Designing a minibinder against a Spiruromorpha NR LBD domain-containing protein

The surface covered by the binder was a mostly helical patch of an NR LBD domain-containing protein from Spiruromorpha, where methionine, leucine and aromatic side chains lay among arginines and glutamates. The 76-residue starting minibinder met it with helices 2 and 3 and the loops that follow them. All structures here were computed, so every effect on binding should be read as a prediction, not a measurement.

Target sequence: MLRRYALRYMVLDNVFHAVELGVRDRIILVNNTYITPGALPCIMPGESESTQIINKMLYGERSLQVINELIAPMIDMNFSVGELMALRLLIFWNPSGLTVSPQTKTILQMASDRAVSELHRWYADQKYEAADTRLGNVLLLLSPFSDQVHYLSEVVKLIPSFGVLNERDCCLQNILTS

Starting binder: SEIDRLEAEGILTPEEAFVLRAFDFVPEGATPEVEALIEANIAQFRSERKYFSPEAIEYMKELRERLAEKVEAASN

Backbone model:
Amino acid sequence: MLRRYALRYMVLDNVFHAVELGVRDRIILVNNTYITPGALPCIMPGESESTQIINKMLYGERSLQVINELIAPMIDMNFSVGELMALRLLIFWNPSGLTVSPQTKTILQMASDRAVSELHRWYADQKYEAADTRLGNVLLLLSPFSDQVHYLSEVVKLIPSFGVLNERDCCLQNILTS
Amino acid sequence: SEIDRLEAEGILTPEEAFVLRAFDFVPEGATPEVEALIEANIAQFRSERKYFSPEAIEYMKELRERLAEKVEAASN
Repeated sequence: MLRRYALRYMVLDNVFHAVELGVRDRIILVNNTYITPGALPCIMPGESESTQIINKMLYGERSLQVINELIAPMIDMNFSVGELMALRLLIFWNPSGLTVSPQTKTILQMASDRAVSELHRWYADQKYEAADTRLGNVLLLLSPFSDQVHYLSEVVKLIPSFGVLNERDCCLQNILTS
Repeated sequence: SEIDRLEAEGILTPEEAFVLRAFDFVPEGATPEVEALIEANIAQFRSERKYFSPEAIEYMKELRERLAEKVEAASN
């Protein structure tokens, strides 16, 4: 159950890594290698051509969408660590894909509402201009984020069919094989 | 509140303080499912020491202990 959140957090952290670096023209992986849109992923020493295909499926096919809908908007708004942590709370309290009791769903909704309220209060305390607009823009990231998580969850079901992942994907492989 | 004091003293950043206030969630009638999700979230935050100071992590441990006590009391 809780492993499903690991994929969500991995996606968010990978996106924010590019945001911290100000890199908007490539996808940066957890091992600091990268995938450029429209290019085939480079083959690292010891990697097969089947690994290149897997990397293209995992990171290449939606790279422009991830850049345009997540990375670039977050760079443009100077997305902060605090806002990253707010998104993590909103994703954490969202029970999508979990089988939980109706009582638990109600509690998670209340926790989600509190997280939004505290973020809004934090903007006011930091004297952000247009805090309502900024809050709305942060919440709008949830949709393209969910699209990316869903895509990756479907692609990773196919990885065992293509054989062994390379070493630069071992963190993702641990999530999938457990 | 203690979060307010720690922020005013400069021990917590404003970002850490707002996250802890939002995370400082101890609902009446908490369920074992909610406790498990909170414990997993705290474990994830520990692994992400890049973003949270040791003081923020210690505060999260205290929150989890208070939640566990409430869940246990509600079970009785």

At each step, a script made several swaps in the template, meaning the best binder up to that point. Swaps always refer to the binder, and target residues are identified as such.

Step 1. F18->Y in helix 2 and F52->E in the loop after helix 3 were predicted to diminish binding greatly. F18 had nestled against target G82, A86, L119 and W122, and F52 against target M85. The variant could not be placed reliably, so its contacts were unknown. Bringing a hydroxyl and a charge to these nonpolar surfaces was plausibly costly.

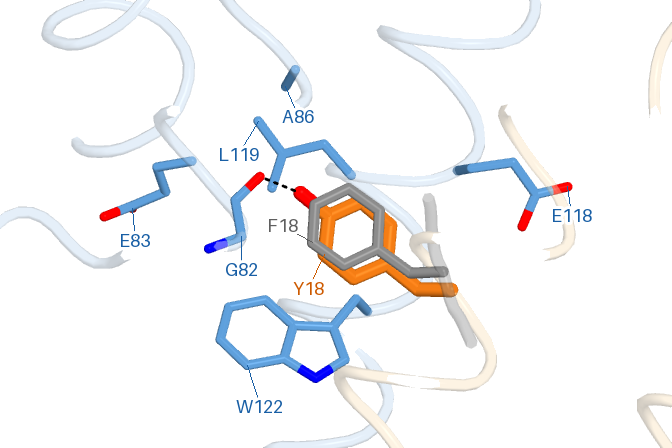
F18->Y near target G82, A86, L119 and W122, with the old side chain gray, the new one orange and target residues blue. Each close-up shows one of several predicted models, with close polar atoms joined by dashes; the text goes by what most predictions agree on, which may be fewer bonds.

Step 2. With F18->I and the loop swap Y51->V, predicted affinity was far lower. Y51 had spread across target F16, V81, L84 and M85, and again no dependable bound arrangement emerged. Both replacements were hydrophobic, which suggests that short, branched side chains could not match the reach of a ring at one or both sites.

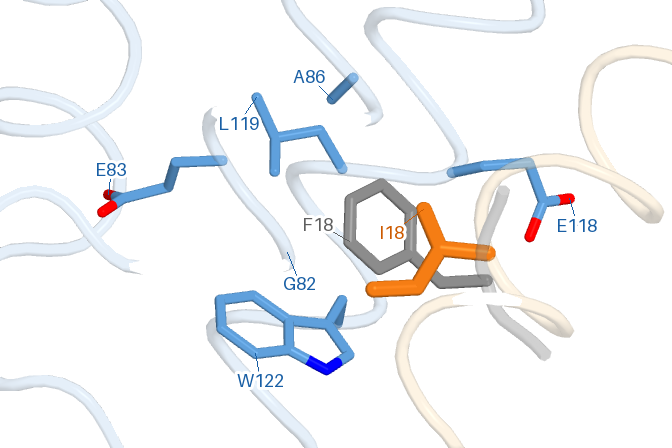
F18->I among target G82, A86, L119 and W122.

Step 3. V19->Q in helix 2 and A36->L in helix 3 gave weaker predicted binding. Q19 kept valine's contact with target M85 and added a hydrogen bond to the backbone of target G82. L36 only grazed target L2, where alanine had lacked a partner. The new bond may not have repaid the cost of partly burying an amide. The starting design remained the template.

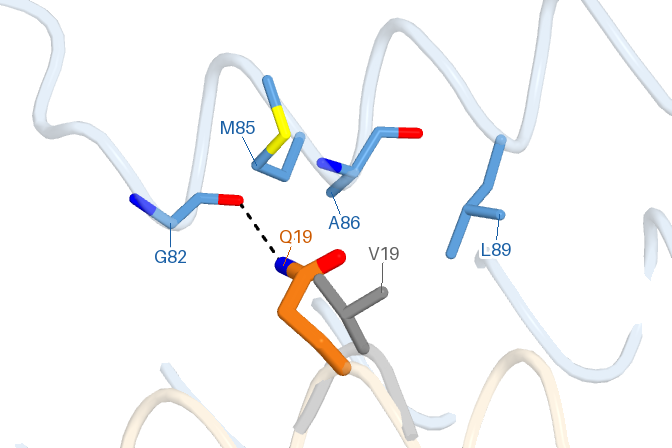
V19->Q beside target G82, M85, A86 and L89.

Step 4. I38->F and Q44->K, both in helix 3, were predicted to boost binding. F38 met target W93 as isoleucine had, but with a broader, aromatic face. K44 stayed against target Y9 and formed a salt bridge with target D13, despite approaching the positive target R88. Binder F45 also reached target L89, while binder Y51 left target F16. Either swap could have supplied the gain, and both entered the template.

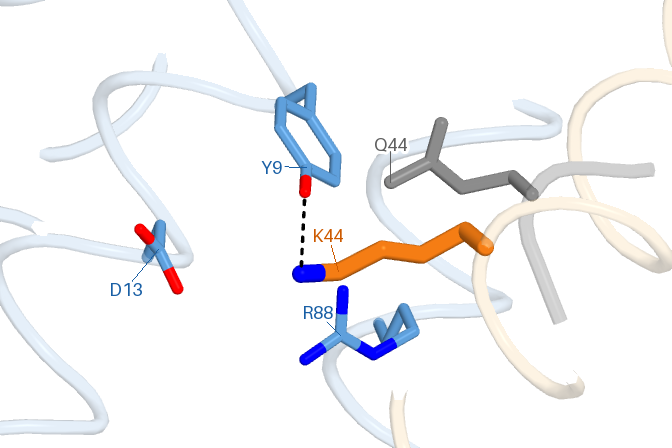
Q44->K with target Y9, D13 and R88.

Step 5. A design carrying the loop swaps E28->A and K50->I was predicted to bind worse. Position 28 gave up only a glancing contact with target I107. K50, however, had formed a salt bridge with target E20, which the uncharged isoleucine merely brushed. That lost charge pair seemed the likelier cause, and extra packing by binder Y51 did not compensate.

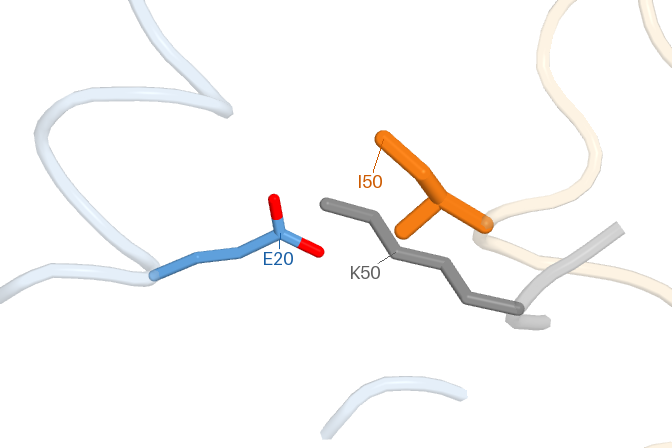
K50->I next to target E20.

Step 6. Predicted affinity was higher after P14->A in helix 2, E35->L and R46->M in helix 3, and E55->A in helix 4. Only position 14 touched the target, with proline skimming target W122 and alanine skimming target Q126 as well. Nearby, binder E15 gained a hydrogen bond to target S80 and binder V19 settled against target G82. Helix 2 may have seated better, although no single swap could be credited. All four were carried forward.

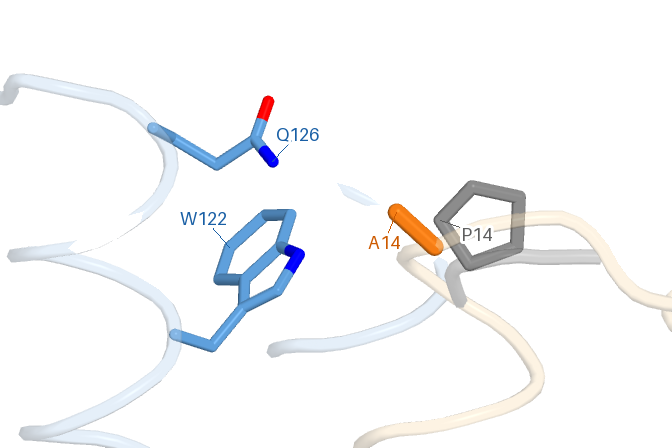
P14->A near target W122 and Q126.

Step 7. E15->S and A22->Y in helix 2, N41->Y in helix 3 and the loop swap F52->M made predicted binding much weaker. S15 kept the hydrogen bond to the backbone of target G82 but no longer reached target S80 or W122. A22 had sat against target A115 and E118, whereas tyrosine extended to target L89, W93 and A111. Y41 added target L89 to its contact with target F92, and M52 stayed on target M85. Despite the added contacts, bulk at position 22 may have unsettled helix 2, since binder V19 and R21 both lost interactions.

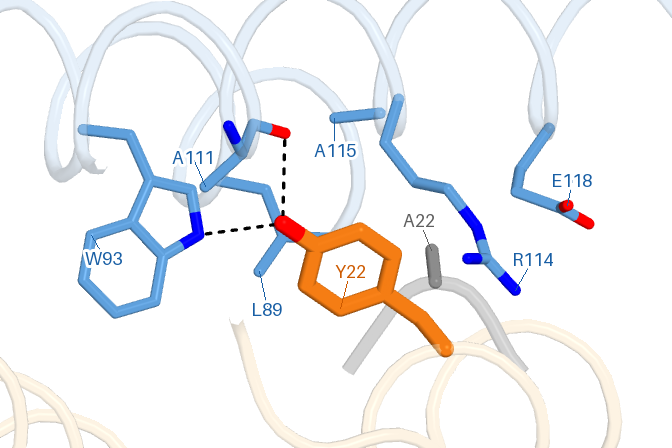
A22->Y amid target L89, W93, A111, R114, A115 and E118.

Step 8. Combining F18->Y, A22->G and F23->M in helix 2 with F45->Y in helix 3 was predicted to diminish binding sharply. Y18 lost target G82, G22 gave up alanine's packing, and M23 no longer held target L89. Y45 preserved its ring contacts and hydrogen-bonded to the backbone of target M85. Thinner packing along helix 2 probably outweighed that addition.

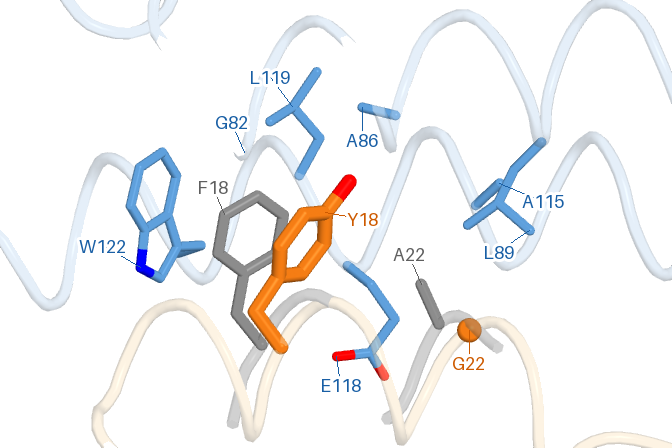
F18->Y and A22->G facing target G82, L89, A115, E118 and W122.

Step 9. L37->Y and F45->L, both in helix 3, resulted in lower predicted affinity. Position 37 kept target Y5 and exchanged target M1 for L108. F45 had lain across target M85, R88 and L89, which leucine scarcely reached. The smaller side chain may have left that patch underfilled.

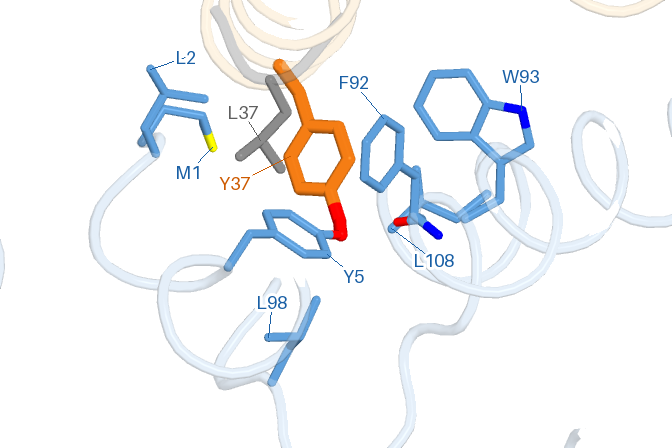
L37->Y near target M1, Y5, F92 and L108.

Step 10. Predicted binding was weaker with E15->Y and, in the loop after helix 2, D24->G. Tyrosine rested on target V81, G82 and W122 but lacked glutamate's hydrogen bonds to target S80 and G82. G24 lost the backbone hydrogen bond to target R114, perhaps because glycine loosened the loop. Ring packing apparently did not replace these polar anchors.

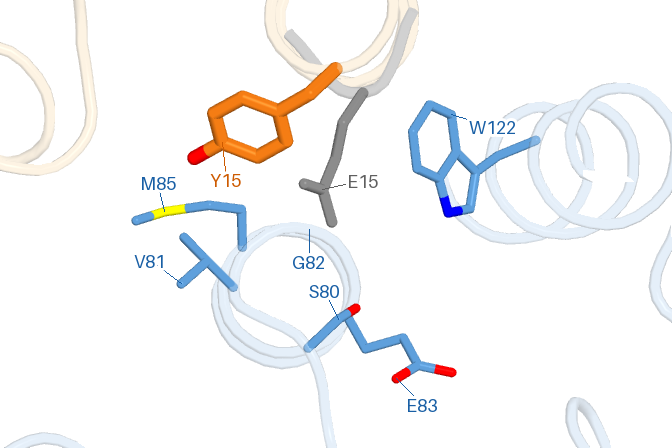
E15->Y beside target S80, V81, G82 and W122.

Step 11. The loop swaps F25->E, A30->F and K50->G, together with F38->V, left predicted affinity far lower. F25 had covered target M110, A111 and R114. Glutamate held only the arginine and brought negative charge close to target E118. V38 kept target W93 but lost target I107, G50 dropped the salt bridge to target E20, and F30 found no lasting partner. The whole binder shifted, plausibly because several anchors weakened at once.

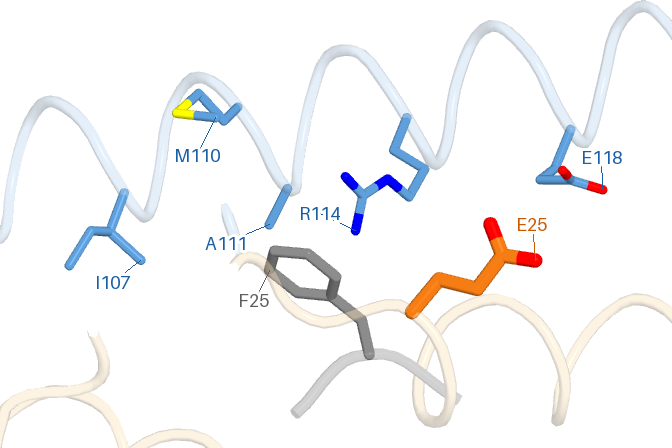
F25->E with target M110, A111, R114 and E118.

Step 12. With E48->Q in the loop after helix 3 and R64->K in helix 4, the design was predicted to bind better. E48 had formed a salt bridge with target R88 but also sat near the negative target D13. Neutral glutamine lay against target M85 and R88, so relief from repulsion may have been worth more than the bridge. Position 64 stayed off the interface, though an indirect effect could not be excluded. Both swaps joined the template.

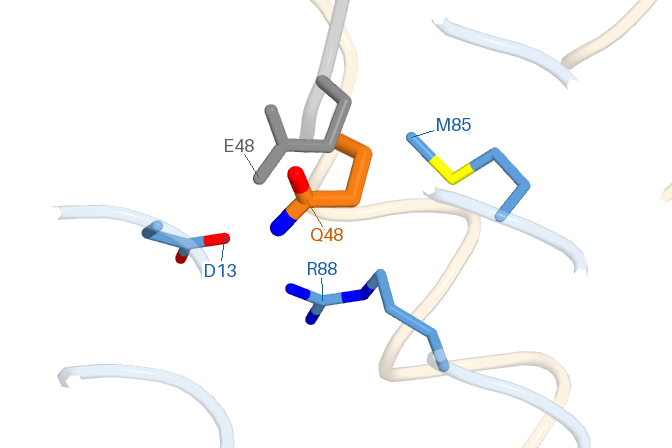
E48->Q among target D13, M85 and R88.

Step 13. E39->K in helix 3 and K61->G in helix 4 were predicted to diminish binding. Neither position engaged the target before or after, so their own contacts offered no explanation. Glycine tends to destabilize helices, and an indirect change may explain why binder Q48 slipped off target M85 and R88.

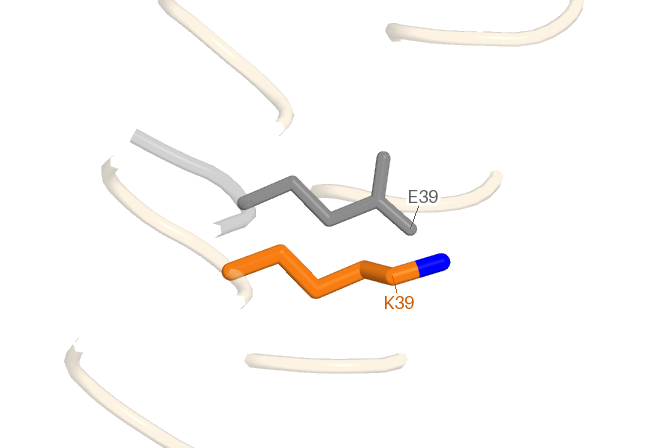
E39->K, with no target residue near enough to draw.

Step 14. A14->P, F38->I, K44->Q and Q48->E restored starting residues, and predicted affinity was lower. Position 14 kept its faint contacts, but I38 lost target I107 and Q44 lost target L2. E48 regained its salt bridge with target R88 along with its closeness to target D13, while binder Y51 lost its hydrogen bond to target E20. This supported the earlier swaps as a group without separating them.

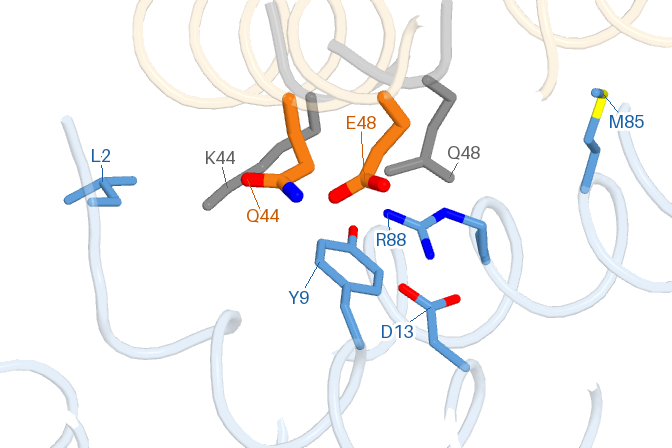
Q48->E and K44->Q near target L2, Y9, D13, M85 and R88.

Step 15. Pairing R5->E in helix 1 with K61->G produced weaker predicted binding. Neither site had a stable target contact in either form, yet binder E33, V34 and Q48 lost interactions with target T104, I107 and M85, respectively. The glycine shared with step 13 was a reasonable suspect, but it was never tested alone.

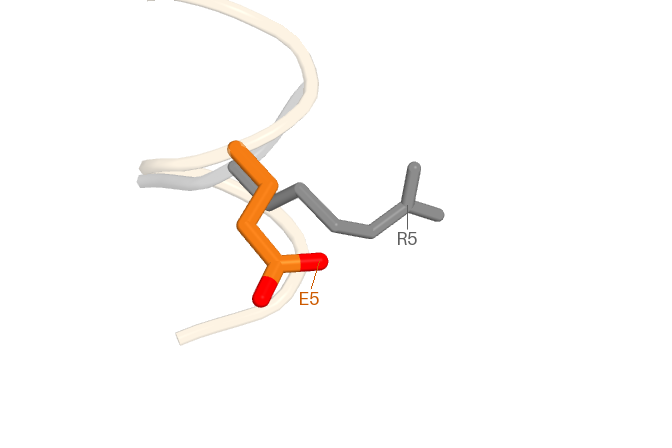
R5->E, with no target residue within drawing distance.

Step 16. The variant with E15->P, F18->Y, F52->L and, in helix 3, V34->I was predicted to bind far worse. Proline removed glutamate's hydrogen bonds to target S80 and G82. Y18 left target G82 and W122 for target M85, A86 and L89, and bonded to the backbone of target A115. L52 hardly reached target M85, while I34 added target L108. Disruption around positions 15 and 18 seemed the likeliest cause.

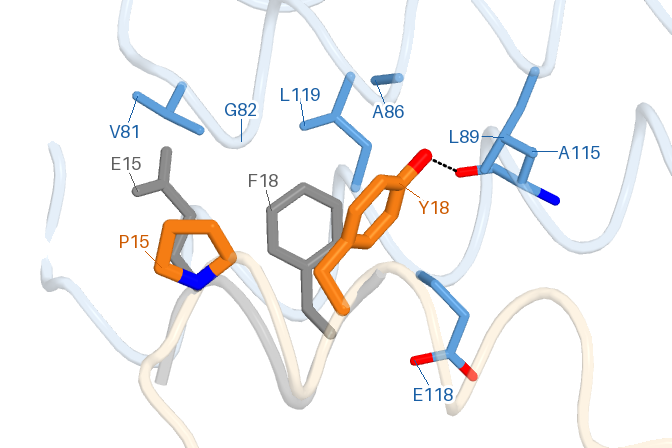
F18->Y and E15->P near target G82, A86, L89, A115 and L119.

Step 17. E7->R in helix 1 and I11->V in the following loop gave lower predicted affinity. Neither the old nor the new residues held the target, so any explanation had to be indirect. Binder D4 gained a salt bridge with target R121, while binder E15 traded its hydrogen bonds to target S80 and G82 for one to target W122, possibly a poor exchange.

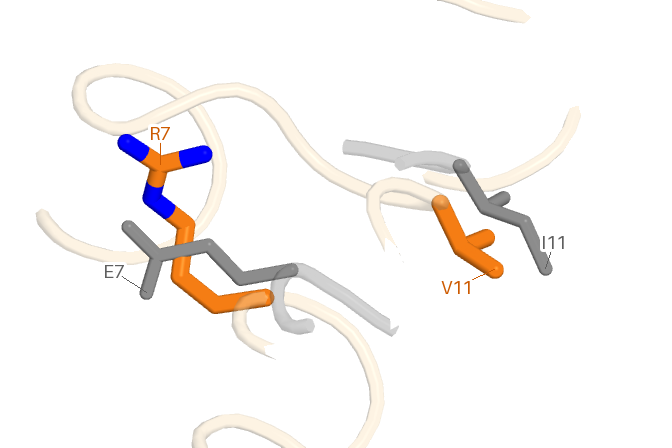
E7->R and I11->V, with no target residue close enough to appear.

Step 18. V19->A and F38->T made predicted binding much weaker. Alanine still met target M85, but threonine only skimmed target W93, where phenylalanine had spanned target W93 and I107. Binder N41 and Q48 lost packing too. As in steps 11 and 14, a smaller residue at position 38 seemed to leave a hydrophobic gap.

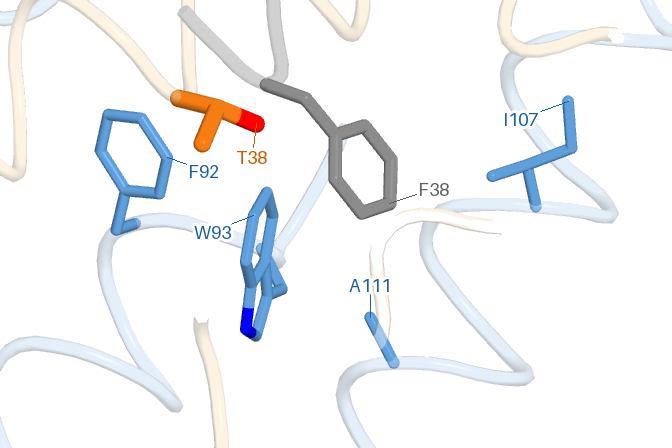
F38->T with target F92, W93, I107 and A111.

The best design overall was the template from step 12, which was predicted to bind far better than the start. It carried P14->A, E35->L, I38->F, Q44->K, R46->M, E48->Q, E55->A and R64->K.

Final binder: SEIDRLEAEGILTAEEAFVLRAFDFVPEGATPEVLALFEANIAKFMSQRKYFSPAAIEYMKELKERLAEKVEAASN

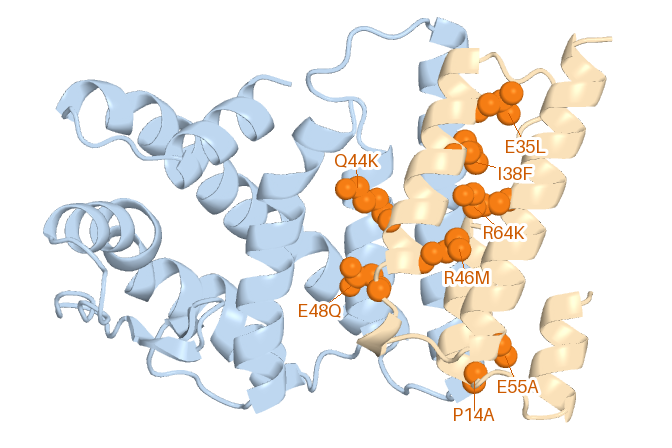
The final complex, with the target pale blue, the binder pale orange and side chains that differ from the start as orange spheres.

Because swaps always came in groups, the preferences at individual positions were inferences. The predictions favored aromatic side chains across the target's nonpolar surface: binder F18 against target L119 and W122, F25 against target M110 and A111, F38 against target W93 and I107, and binder F45, Y51 and F52 around target M85. Between the rings, they favored compact nonpolar residues at binder positions 19 and 22.

Among polar residues, the predictions favored binder E15 hydrogen-bonding to target S80 and G82, K50 pairing with target E20, lysine at 44 lying along target Y9, and neutral glutamine at 48 near target D13 and R88. They disfavored designs that shrank the interface rings or made them more polar, put tyrosine or glycine at position 22, removed the polar anchors at 15 and 50, or introduced glycine into a helix.